The target is UPF0301 protein GH723_13590 from Actinomycetota.

Target sequence: MVSVSHAGRLLVATPAIGDPNFERTVILLLDHDDDGALGLVLNRPSDLEAAEVLPGWSDLTARPGVVFSGGPVEREGIIGLGRRTAPDPAAPFQITVGSVGVLDLSAEPIDLVGSVEGIRLFAGYAGWGAGQLESELVSQGWWLADAEPGDILTEAPEDLWAAVLRRQPDPLRRWALYPVDPSMN

Starting minibinder sequence: MSEEERKKILQRALAEAKEEVEELEKRYQELLEKVVKLIAEFKEKNPGADVEELFEFLMESEELKEQQEVGKKLNEIRYEKILEAEKEIRQ

The predicted pose of the binder on its target:
């Protein structure tokens, strides 16, 4: 069987996952192939202001203007996602979902004004080895969903998990009622 | 019904589900760790194997089969609590 890549899609943590690192998370898969997968947790804001990490980028940051925790791997590394204002293939984007892609953070922010209308910075990422994501999918650890650009730079991270589920057909839609577990936060 | 009342109903359902599923949650985590180990062991014993061979091996393993059943049961129990709470909320 040729591996079916889910890059560009969302992983929605089911309650079965149980791991505090991933409970109630929505993950954008940036890469998924035979060697594994890489993704960013979209809905875990931190206390760290984005301006403190990359001061020149603050005018472009989507609200809330904080660094988000992208996952437990390499927490000191920063990955940027950005929304393009127009379909310009010259913009410094590597992976896109609609108009959103991975930014080249070595670029000058002034050079992106007018071509990028929103960014988000992520510290760390989520990673899976070969076969690992697939086993977690078949064991009901994650649900797959199509991504919308508004999910990726969400201004309502606490509602994202439920919002993604609400737009799915039943039975996934009804899972949106599943409450936050206060003992895990 | 107020947002506060909805929240209380859903929080009660969560607490009831959590109490009911505690042992299954422990088993699910144990099986997840076992499957990760099984992947590593398969790759060590079969360095030339491709991802399709790994998938065939995993799908036949007792560990993954049990993890799938435990995951289904965990989610079913929790889903039933949500349905009960939804009926109360809609009243």
């Amino acid at each position: 069987m040729v591996s079916v890549s889910h890059a560009g899609r969302l992983l929605v943590a089911t309650p079965a996952i149980g791991d505090p690192n991933f409970e109630r998370t929505v993950i954008l898969l940036l890469d998924h192939d035979d060697d594994g997968a890489l993704g960013l947790v979209l809905n875990r804001p931190s206390d760290l202001e984005a301006a403190e990490v990359l001061p020149g980028w603050s005018d472009l940051t989507a609200r809330p203007g904080v660094v988000f925790s992208g996952g437990p791997v390499e927490r000191e590394g920063i990955i940027g996602l950005g929304r393009r204002t127009a379909p310009d293939p010259a913009a410094p984007f590597q992976i896109t979902v609609g108009s959103v892609g991975v930014l080249d953070l070595s670029a000058e922010p002034i050079d992106l004004v007018g071509s990028v209308e929103g960014i988000r910075l992520f510290a760390g990422y989520a990673g899976w080895g070969a076969g690992q994501l697939e086993s977690e999918l078949v064991s009901q650890g994650w649900w797959l969903a199509d991504a919308e650009p508004g999910d990726i730079l969400t201004e309502a991270p606490e509602d994202l998990w439920a919002a993604v589920l609400r737009r799915q057909p039943d039975p996934l839609r009804r899972w949106a009622l599943y409450p936050v577990d206060p003992s895990m936060n | 019904m107020s947002e506060e009342e909805r929240k209380k109903i859903l929080q009660r359902a969560l607490a009831e589900a959590k109490e009911e599923v505690e042992e299954l949650e422990k088993r699910y985590q144990e099986l997840l760790e076992k499957v990760v180990k099984l992947i590593a062991e398969f790759k060590e014993k079969n360095p030339g194997a491709d991802v399709e061979e790994l998938f065939e091996f995993l799908m036949e393993s007792e560990e993954l089969k049990e993890q799938q059943e435990v995951g289904k049961k965990l989610n079913e129990i929790r889903y039933e609590k949500i349905l009960e709470a939804e009926k109360e909320i809609r009243q």

All structures and effects on binding described here are computational predictions, not measurements.

With R78H in place, the binder is predicted to outperform the starting design by a wide margin. Arg78, on binder helix 3, lies against target Pro15, Trp175 and Tyr178 and hydrogen-bonds to the Pro15 backbone. His78 keeps these neighbours but bonds to Tyr178 instead, while binder Gln67 and Asn75 gain hydrogen bonds to target Ser139 and Thr14, respectively. A compact ring may suit this aromatic patch better than a long, charged chain. This mutant becomes the current lead.

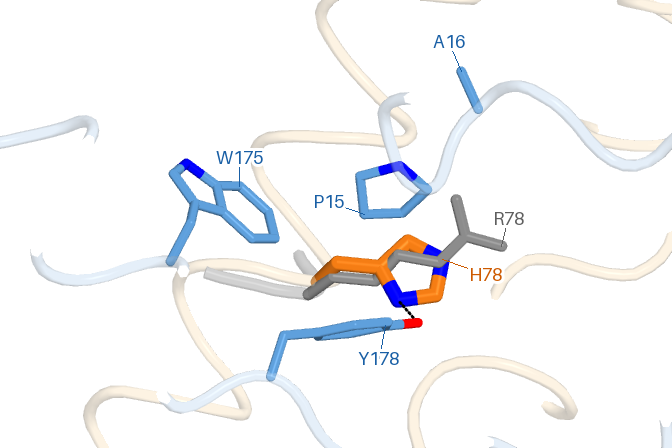
R78H, with the old side chain in gray, the new one in orange, and target Pro15, Ala16, Trp175 and Tyr178 in blue. Dashes in these pictures mark polar contacts in a single prediction; the text goes by what most predictions agree on, which may be fewer bonds.

Given L32H/I82L, the binder is expected to bind far worse than the current lead. Leu32 on helix 1 only grazes target Glu136, whereas Ile82 on helix 3 sits against target Trp175, Leu177 and Tyr178. The mutant cannot be placed reliably, so contacts do not reveal which mutation is responsible.

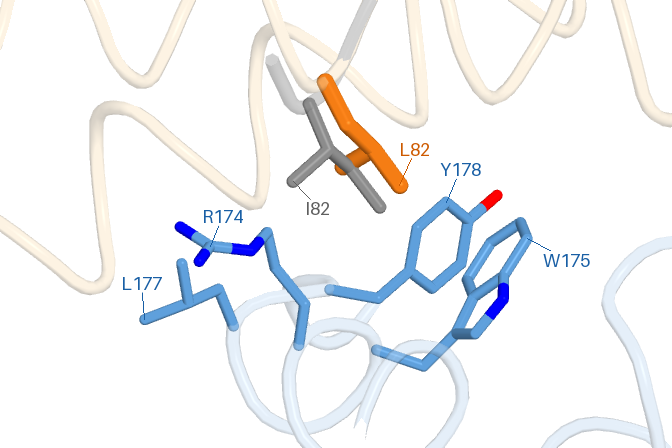
I82L, laid onto the lead's pose, with target Arg174, Trp175, Leu177 and Tyr178.

On making E52M/E86Q, predicted binding falls sharply. Glu52 on binder helix 2 has no consistent partner, but Glu86 on helix 3 forms a salt bridge with target Arg174. Neutral glutamine cannot preserve that charge pairing, a plausible cost, although the paired mutations and an uncertain pose leave the cause open.

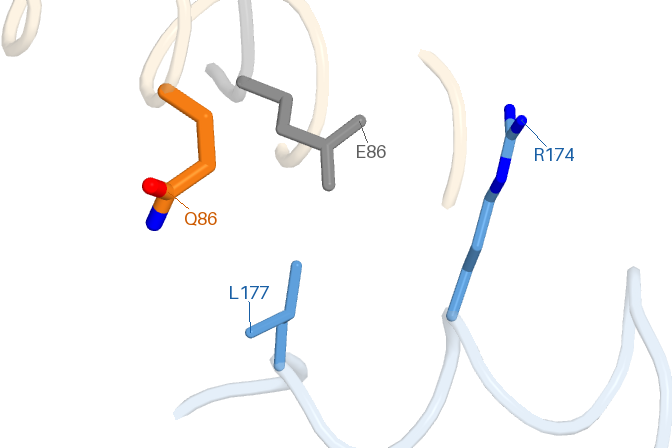
E86Q beside target Arg174 and Leu177.

If Q11E/E52Y were made, predicted binding would be severely compromised. In the lead, Gln11 on helix 1 brushes target Pro179, Val180 and Pro182, and Glu52 makes no lasting contact. A new carboxylate near target Asp181 could be unfavorable, but there is no dependable pose to confirm this.

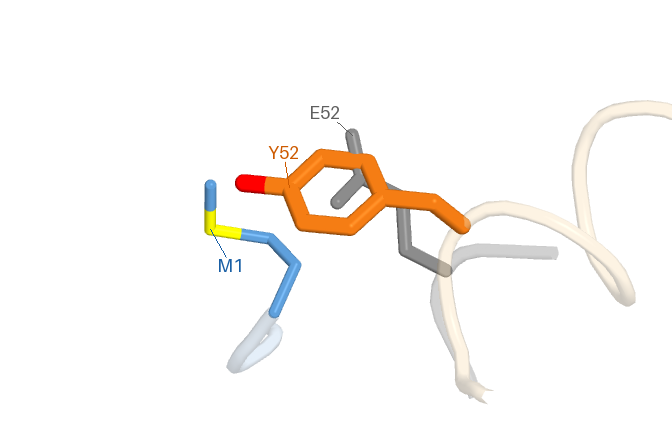
E52Y, laid onto the lead's pose, with target Met1.

Compared with the current lead, F55W/L64M is computed to bind far worse. At binder position 55 on helix 2, tryptophan adds target Ser135 to phenylalanine's contacts with Glu134 and Val138. At position 64 on helix 3, methionine keeps target Ser135 but loses Val138. The binder shifts, and its Tyr28 loses hydrogen bonds to target Ser139 and Gly141, suggesting that the reshaped side chains disturb how it seats.

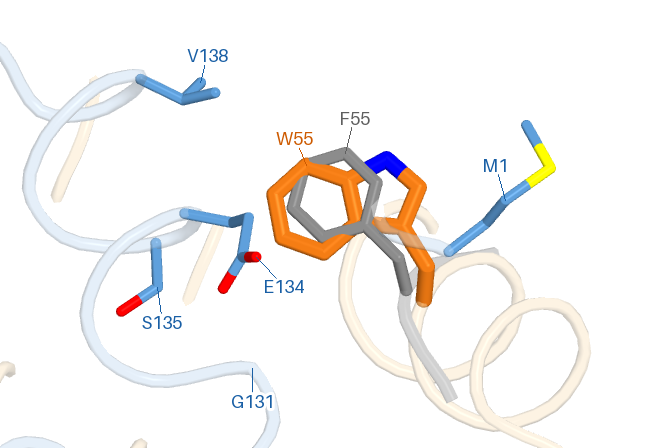
F55W with target Met1, Gly131, Glu134, Ser135 and Val138.

L64Y/G71K/K72Y/H78R appears to hurt predicted binding badly. In the lead, Leu64 rests on target Ser135 and Val138, while Gly71 and Lys72 skim the surface around target Gln140. Lysine in place of glycine may crowd this close approach, and H78R undoes the earlier gain. No reliable pose emerges to separate these effects.

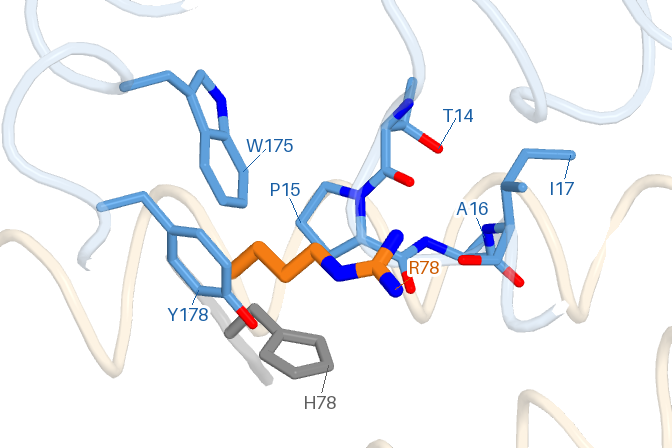
H78R, laid onto the lead's pose, with target residues including Pro15, Trp175 and Tyr178.

With Q11F/Q67Y in place, the binder is predicted to fall far short of the current lead. Both mutations replace a flexible amide with a bulky ring: Gln11 lies at the edge of target Pro179 and Pro182, and Gln67 on helix 3 hydrogen-bonds to target Ser139. Disturbing that bond may matter, but the mutant's placement is too uncertain to tell.

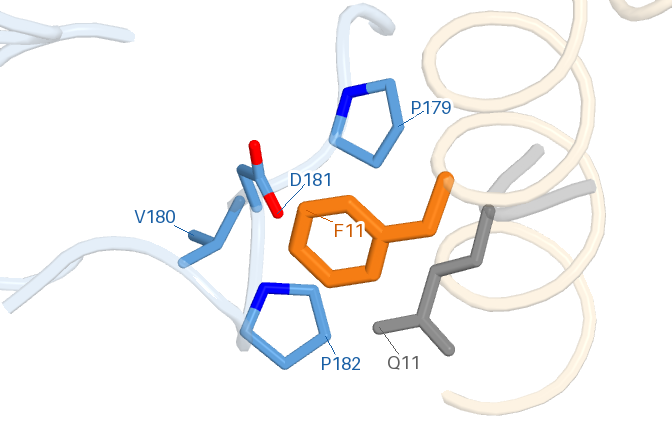
Q11F, laid onto the lead's pose, with target Pro179, Val180, Asp181 and Pro182.

Given L14Y/E25Q, the binder is expected to bind the target better. On helix 1, Tyr14 retains leucine's packing against target Tyr178, Pro179 and Asp181, reaches Pro182 and adds a hydrogen bond to Asp181. Tyrosine offers both a ring for the prolines and a donor for the carboxylate. Binder Gln25 bonds to the backbone of target Ala16, where Glu25 had no stable partner. Either mutation may contribute, and both enter the current lead.

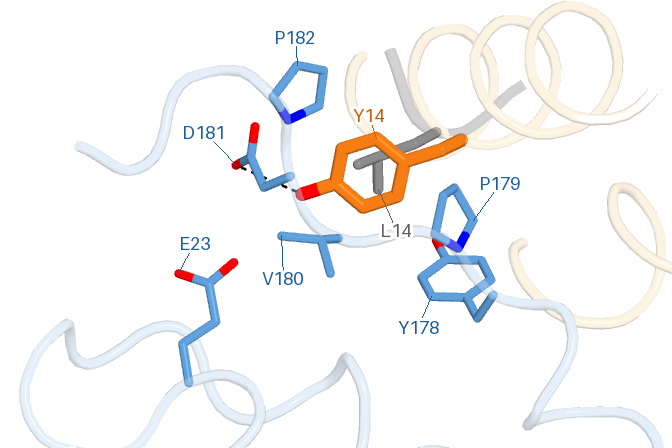
L14Y with target residues including Tyr178, Pro179, Asp181 and Pro182.

On making Q25I, predicted binding stays about level. Binder Ile25 gives up the hydrogen bond to target Ala16, while binder Asn75 gains one to target Gln140. The Gln25 bond therefore seems dispensable or readily offset. The lead keeps glutamine.

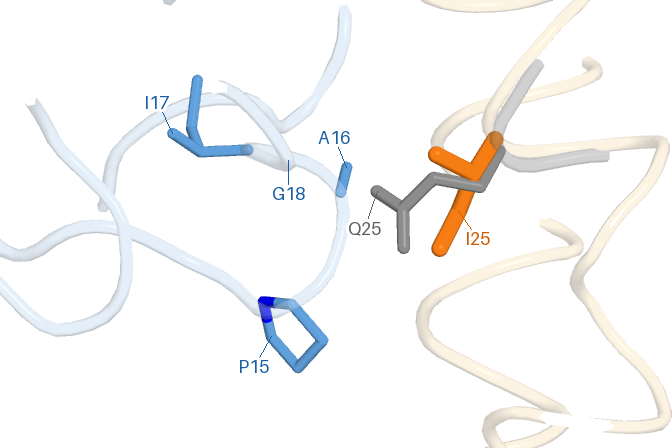
Q25I beside target Pro15, Ala16, Ile17 and Gly18.

If L32Y were made, predicted binding would be weakened. Where binder Leu32 scarcely reaches target Glu136, Tyr32 lies against it and hydrogen-bonds to both Gln132 and Glu136. Further along the same helix, however, binder Tyr14 loses its hold on target Asp181 and Pro182. The local gain may be outweighed by this distant loss.

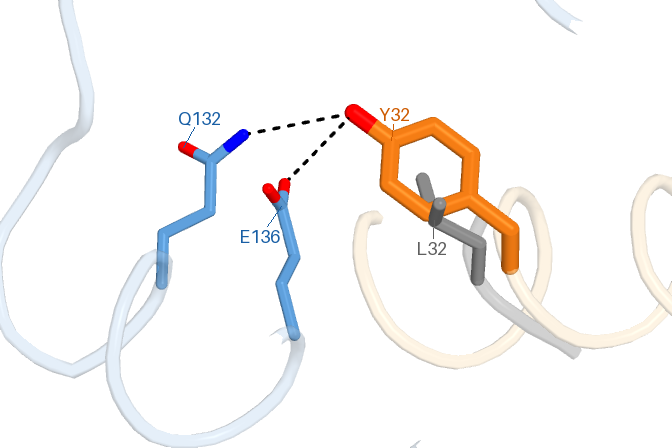
L32Y with target Gln132 and Glu136.

Relative to the current lead, V36L/F55M is computed to bind worse. Leu36 on helix 1 meets target Gln132 as valine does, while Met55 keeps target Glu134 but loses Val138. Binder Tyr14 and Lys18 also lose their hydrogen bond and salt bridge to target Asp181, again suggesting that this aspartate matters.

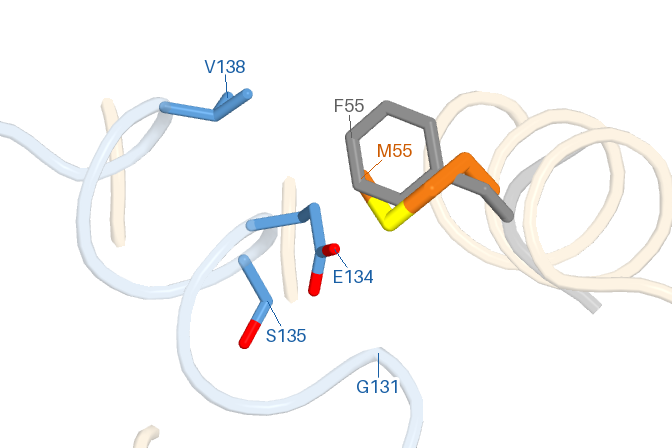
F55M with target Gly131, Glu134, Ser135 and Val138.

A17G/V35R/F55V/I82M appears very damaging to predicted binding. On helix 1 of the lead, Ala17 and Val35 lightly touch target Tyr178 and Ser135, respectively, while Phe55 and Ile82 supply hydrophobic packing from the other helices. Glycine may loosen the helix and valine removes an aromatic ring, but without a trustworthy pose these explanations remain conjecture.

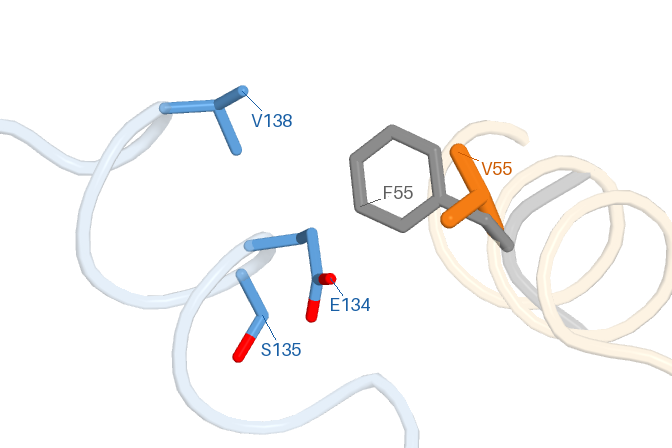
F55V, laid onto the lead's pose, with target Glu134, Ser135 and Val138.

With Y28R/E86Q in place, the binder is predicted to underperform the current lead greatly. Tyr28 on helix 1 nestles against target Ala16 and Ser139 and hydrogen-bonds to Ser139 and Gly141. Arg28 bonds to target Ala16, Ile17 and Ser139 but lacks the ring's packing. Binder Gln86 forfeits the salt bridge to target Arg174, and Tyr14 loses its bond to target Asp181. Either mutation could account for the decline.

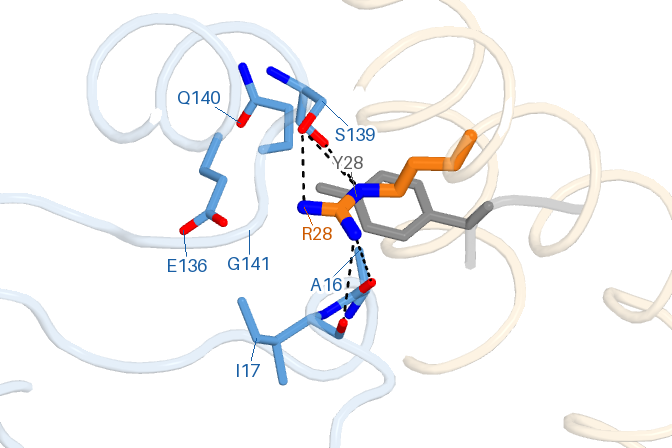
Y28R with target residues including Ala16, Ile17, Ser139 and Gly141.

Given L32Y/V36L/L74I/I82L, the binder is predicted to bind better than the current lead. Tyr32 again bonds to target Gln132 and Glu136, with Leu36 against Gln132, but this time binder Tyr14 keeps its bond to target Asp181. On helix 3, Ile74 retains target Ala16 but not Pro15, and Leu82 retains target Trp175 and Tyr178 but not Leu177. Binder Val51 gains target Met1 and Ala130. Since L32Y alone is unfavorable, the accompanying changes in branching may help accommodate it, though none is tested alone. All four enter the current lead.

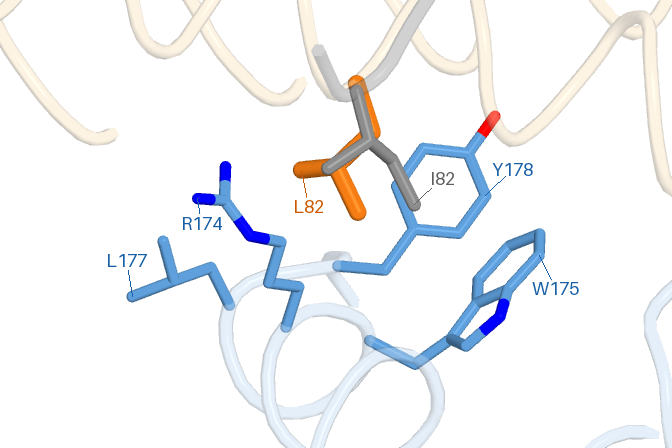
I82L with target Arg174, Trp175, Leu177 and Tyr178.

On making Q25L/Y32T/Q67S/G71S, predicted binding goes down. Binder Leu25 trades a hydrogen bond for packing on target Ala16, and Ser71 gains a bond to the target Ser139 backbone. Thr32, however, loses the bonds to target Gln132 and Glu136, and Ser67 loses that to Ser139. These two side chains are probably too short to span the gap.

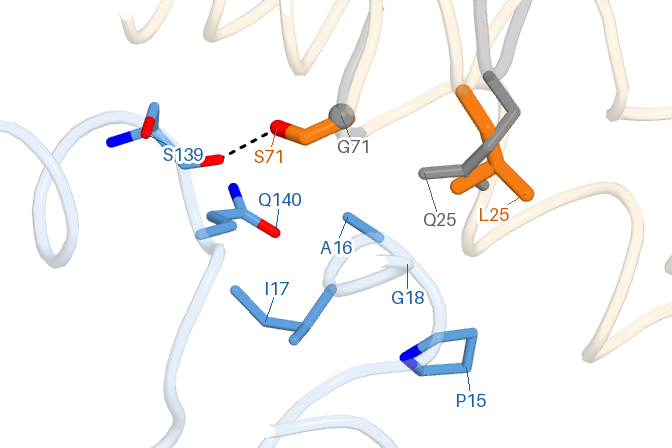
Q25L/G71S with target residues including Ala16, Ser139 and Gln140.

If V51E/L64F/H78R/L82I were made, predicted binding would be greatly impaired. Val51 on binder helix 2 contacts target Met1, Asp34 and Ala130; Glu51 instead touches target Val2 and brings its charge near Asp34 and Glu134, making repulsion a likely contributor. Binder Phe64 keeps leucine's partners, and Ile82 regains target Leu177. Arg78 here retains the hydrogen bond to target Tyr178, so that bond alone may not explain histidine's earlier advantage.

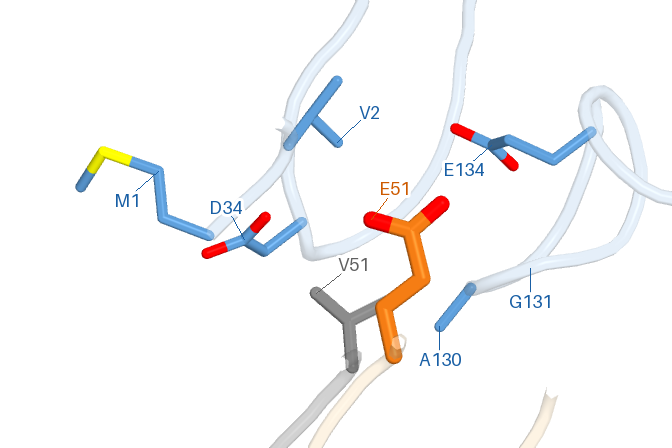
V51E with target residues including Met1, Val2, Asp34 and Glu134.

Against the current lead, F55Y is computed to bind about equally well. Binder Tyr55 keeps target Glu134 and exchanges Val138 for Met1, suggesting that a ring of similar size is tolerated even with an added hydroxyl. The lead keeps phenylalanine.

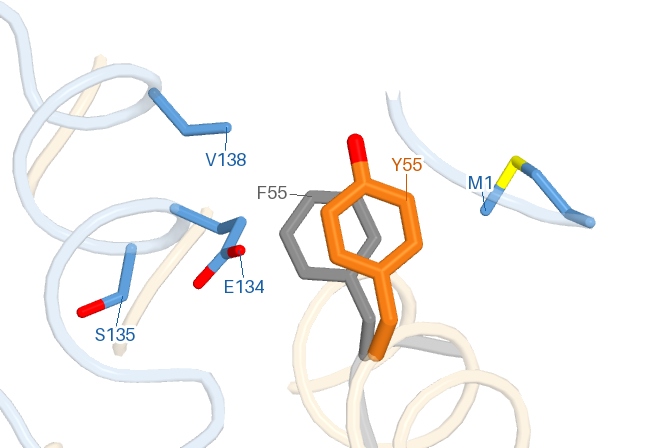
F55Y with target Met1, Glu134, Ser135 and Val138.

The best design overall carries L14Y/E25Q/L32Y/V36L/L74I/R78H/I82L and is predicted to bind far better than the starting design, with a confidently modelled interface.

Final sequence: MSEEERKKILQRAYAEAKEEVEELQKRYQELYEKVLKLIAEFKEKNPGADVEELFEFLMESEELKEQQEVGKKINEIHYEKLLEAEKEIRQ

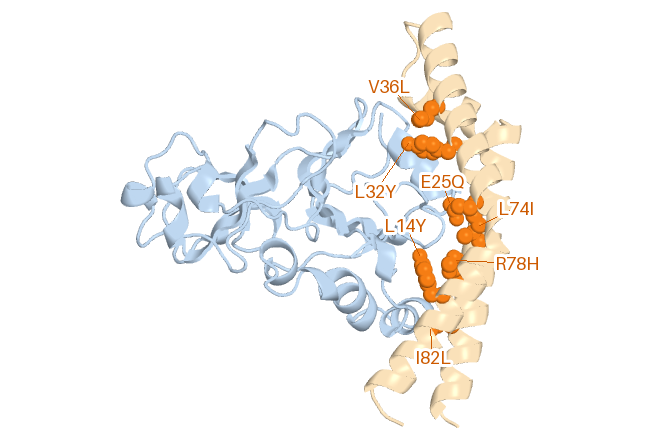
The final complex, with the target in pale blue, the binder in pale orange and side chains that differ from the start as orange spheres.

The predictions favor a binder that combines closely fitted packing with well-placed polar partners. On helix 3, the clearest preference is for histidine over arginine at position 78, facing target Pro15, Trp175 and Tyr178. Branched hydrophobic residues at 74 and 82 flank it, Gln67 and Asn75 supply hydrogen bonds, and an acidic residue at 86 pairs with target Arg174. On helix 1, the favored arrangement has Tyr14 and Lys18 holding target Asp181, and Tyr28 against target Ala16 and Ser139. Binder Tyr32 reaches target Gln132 and Glu136 but is favored only alongside other mutations, whereas position 25 accepts glutamine or isoleucine. On helix 2, the best-ranked designs have an uncharged valine at 51 and phenylalanine or tyrosine at 55.

The features to avoid are less certain, because most occur in combined mutants. The predictions disfavor negative charge near target Asp34 and Glu134, neutralizing binder Glu86, replacing the Tyr28 ring, shortening the polar side chains at 32 and 67, and adding bulk at 64, 67 or 71. Extra local contacts are no advantage in these models when they come at the expense of the hold on target Asp181 or Ser139.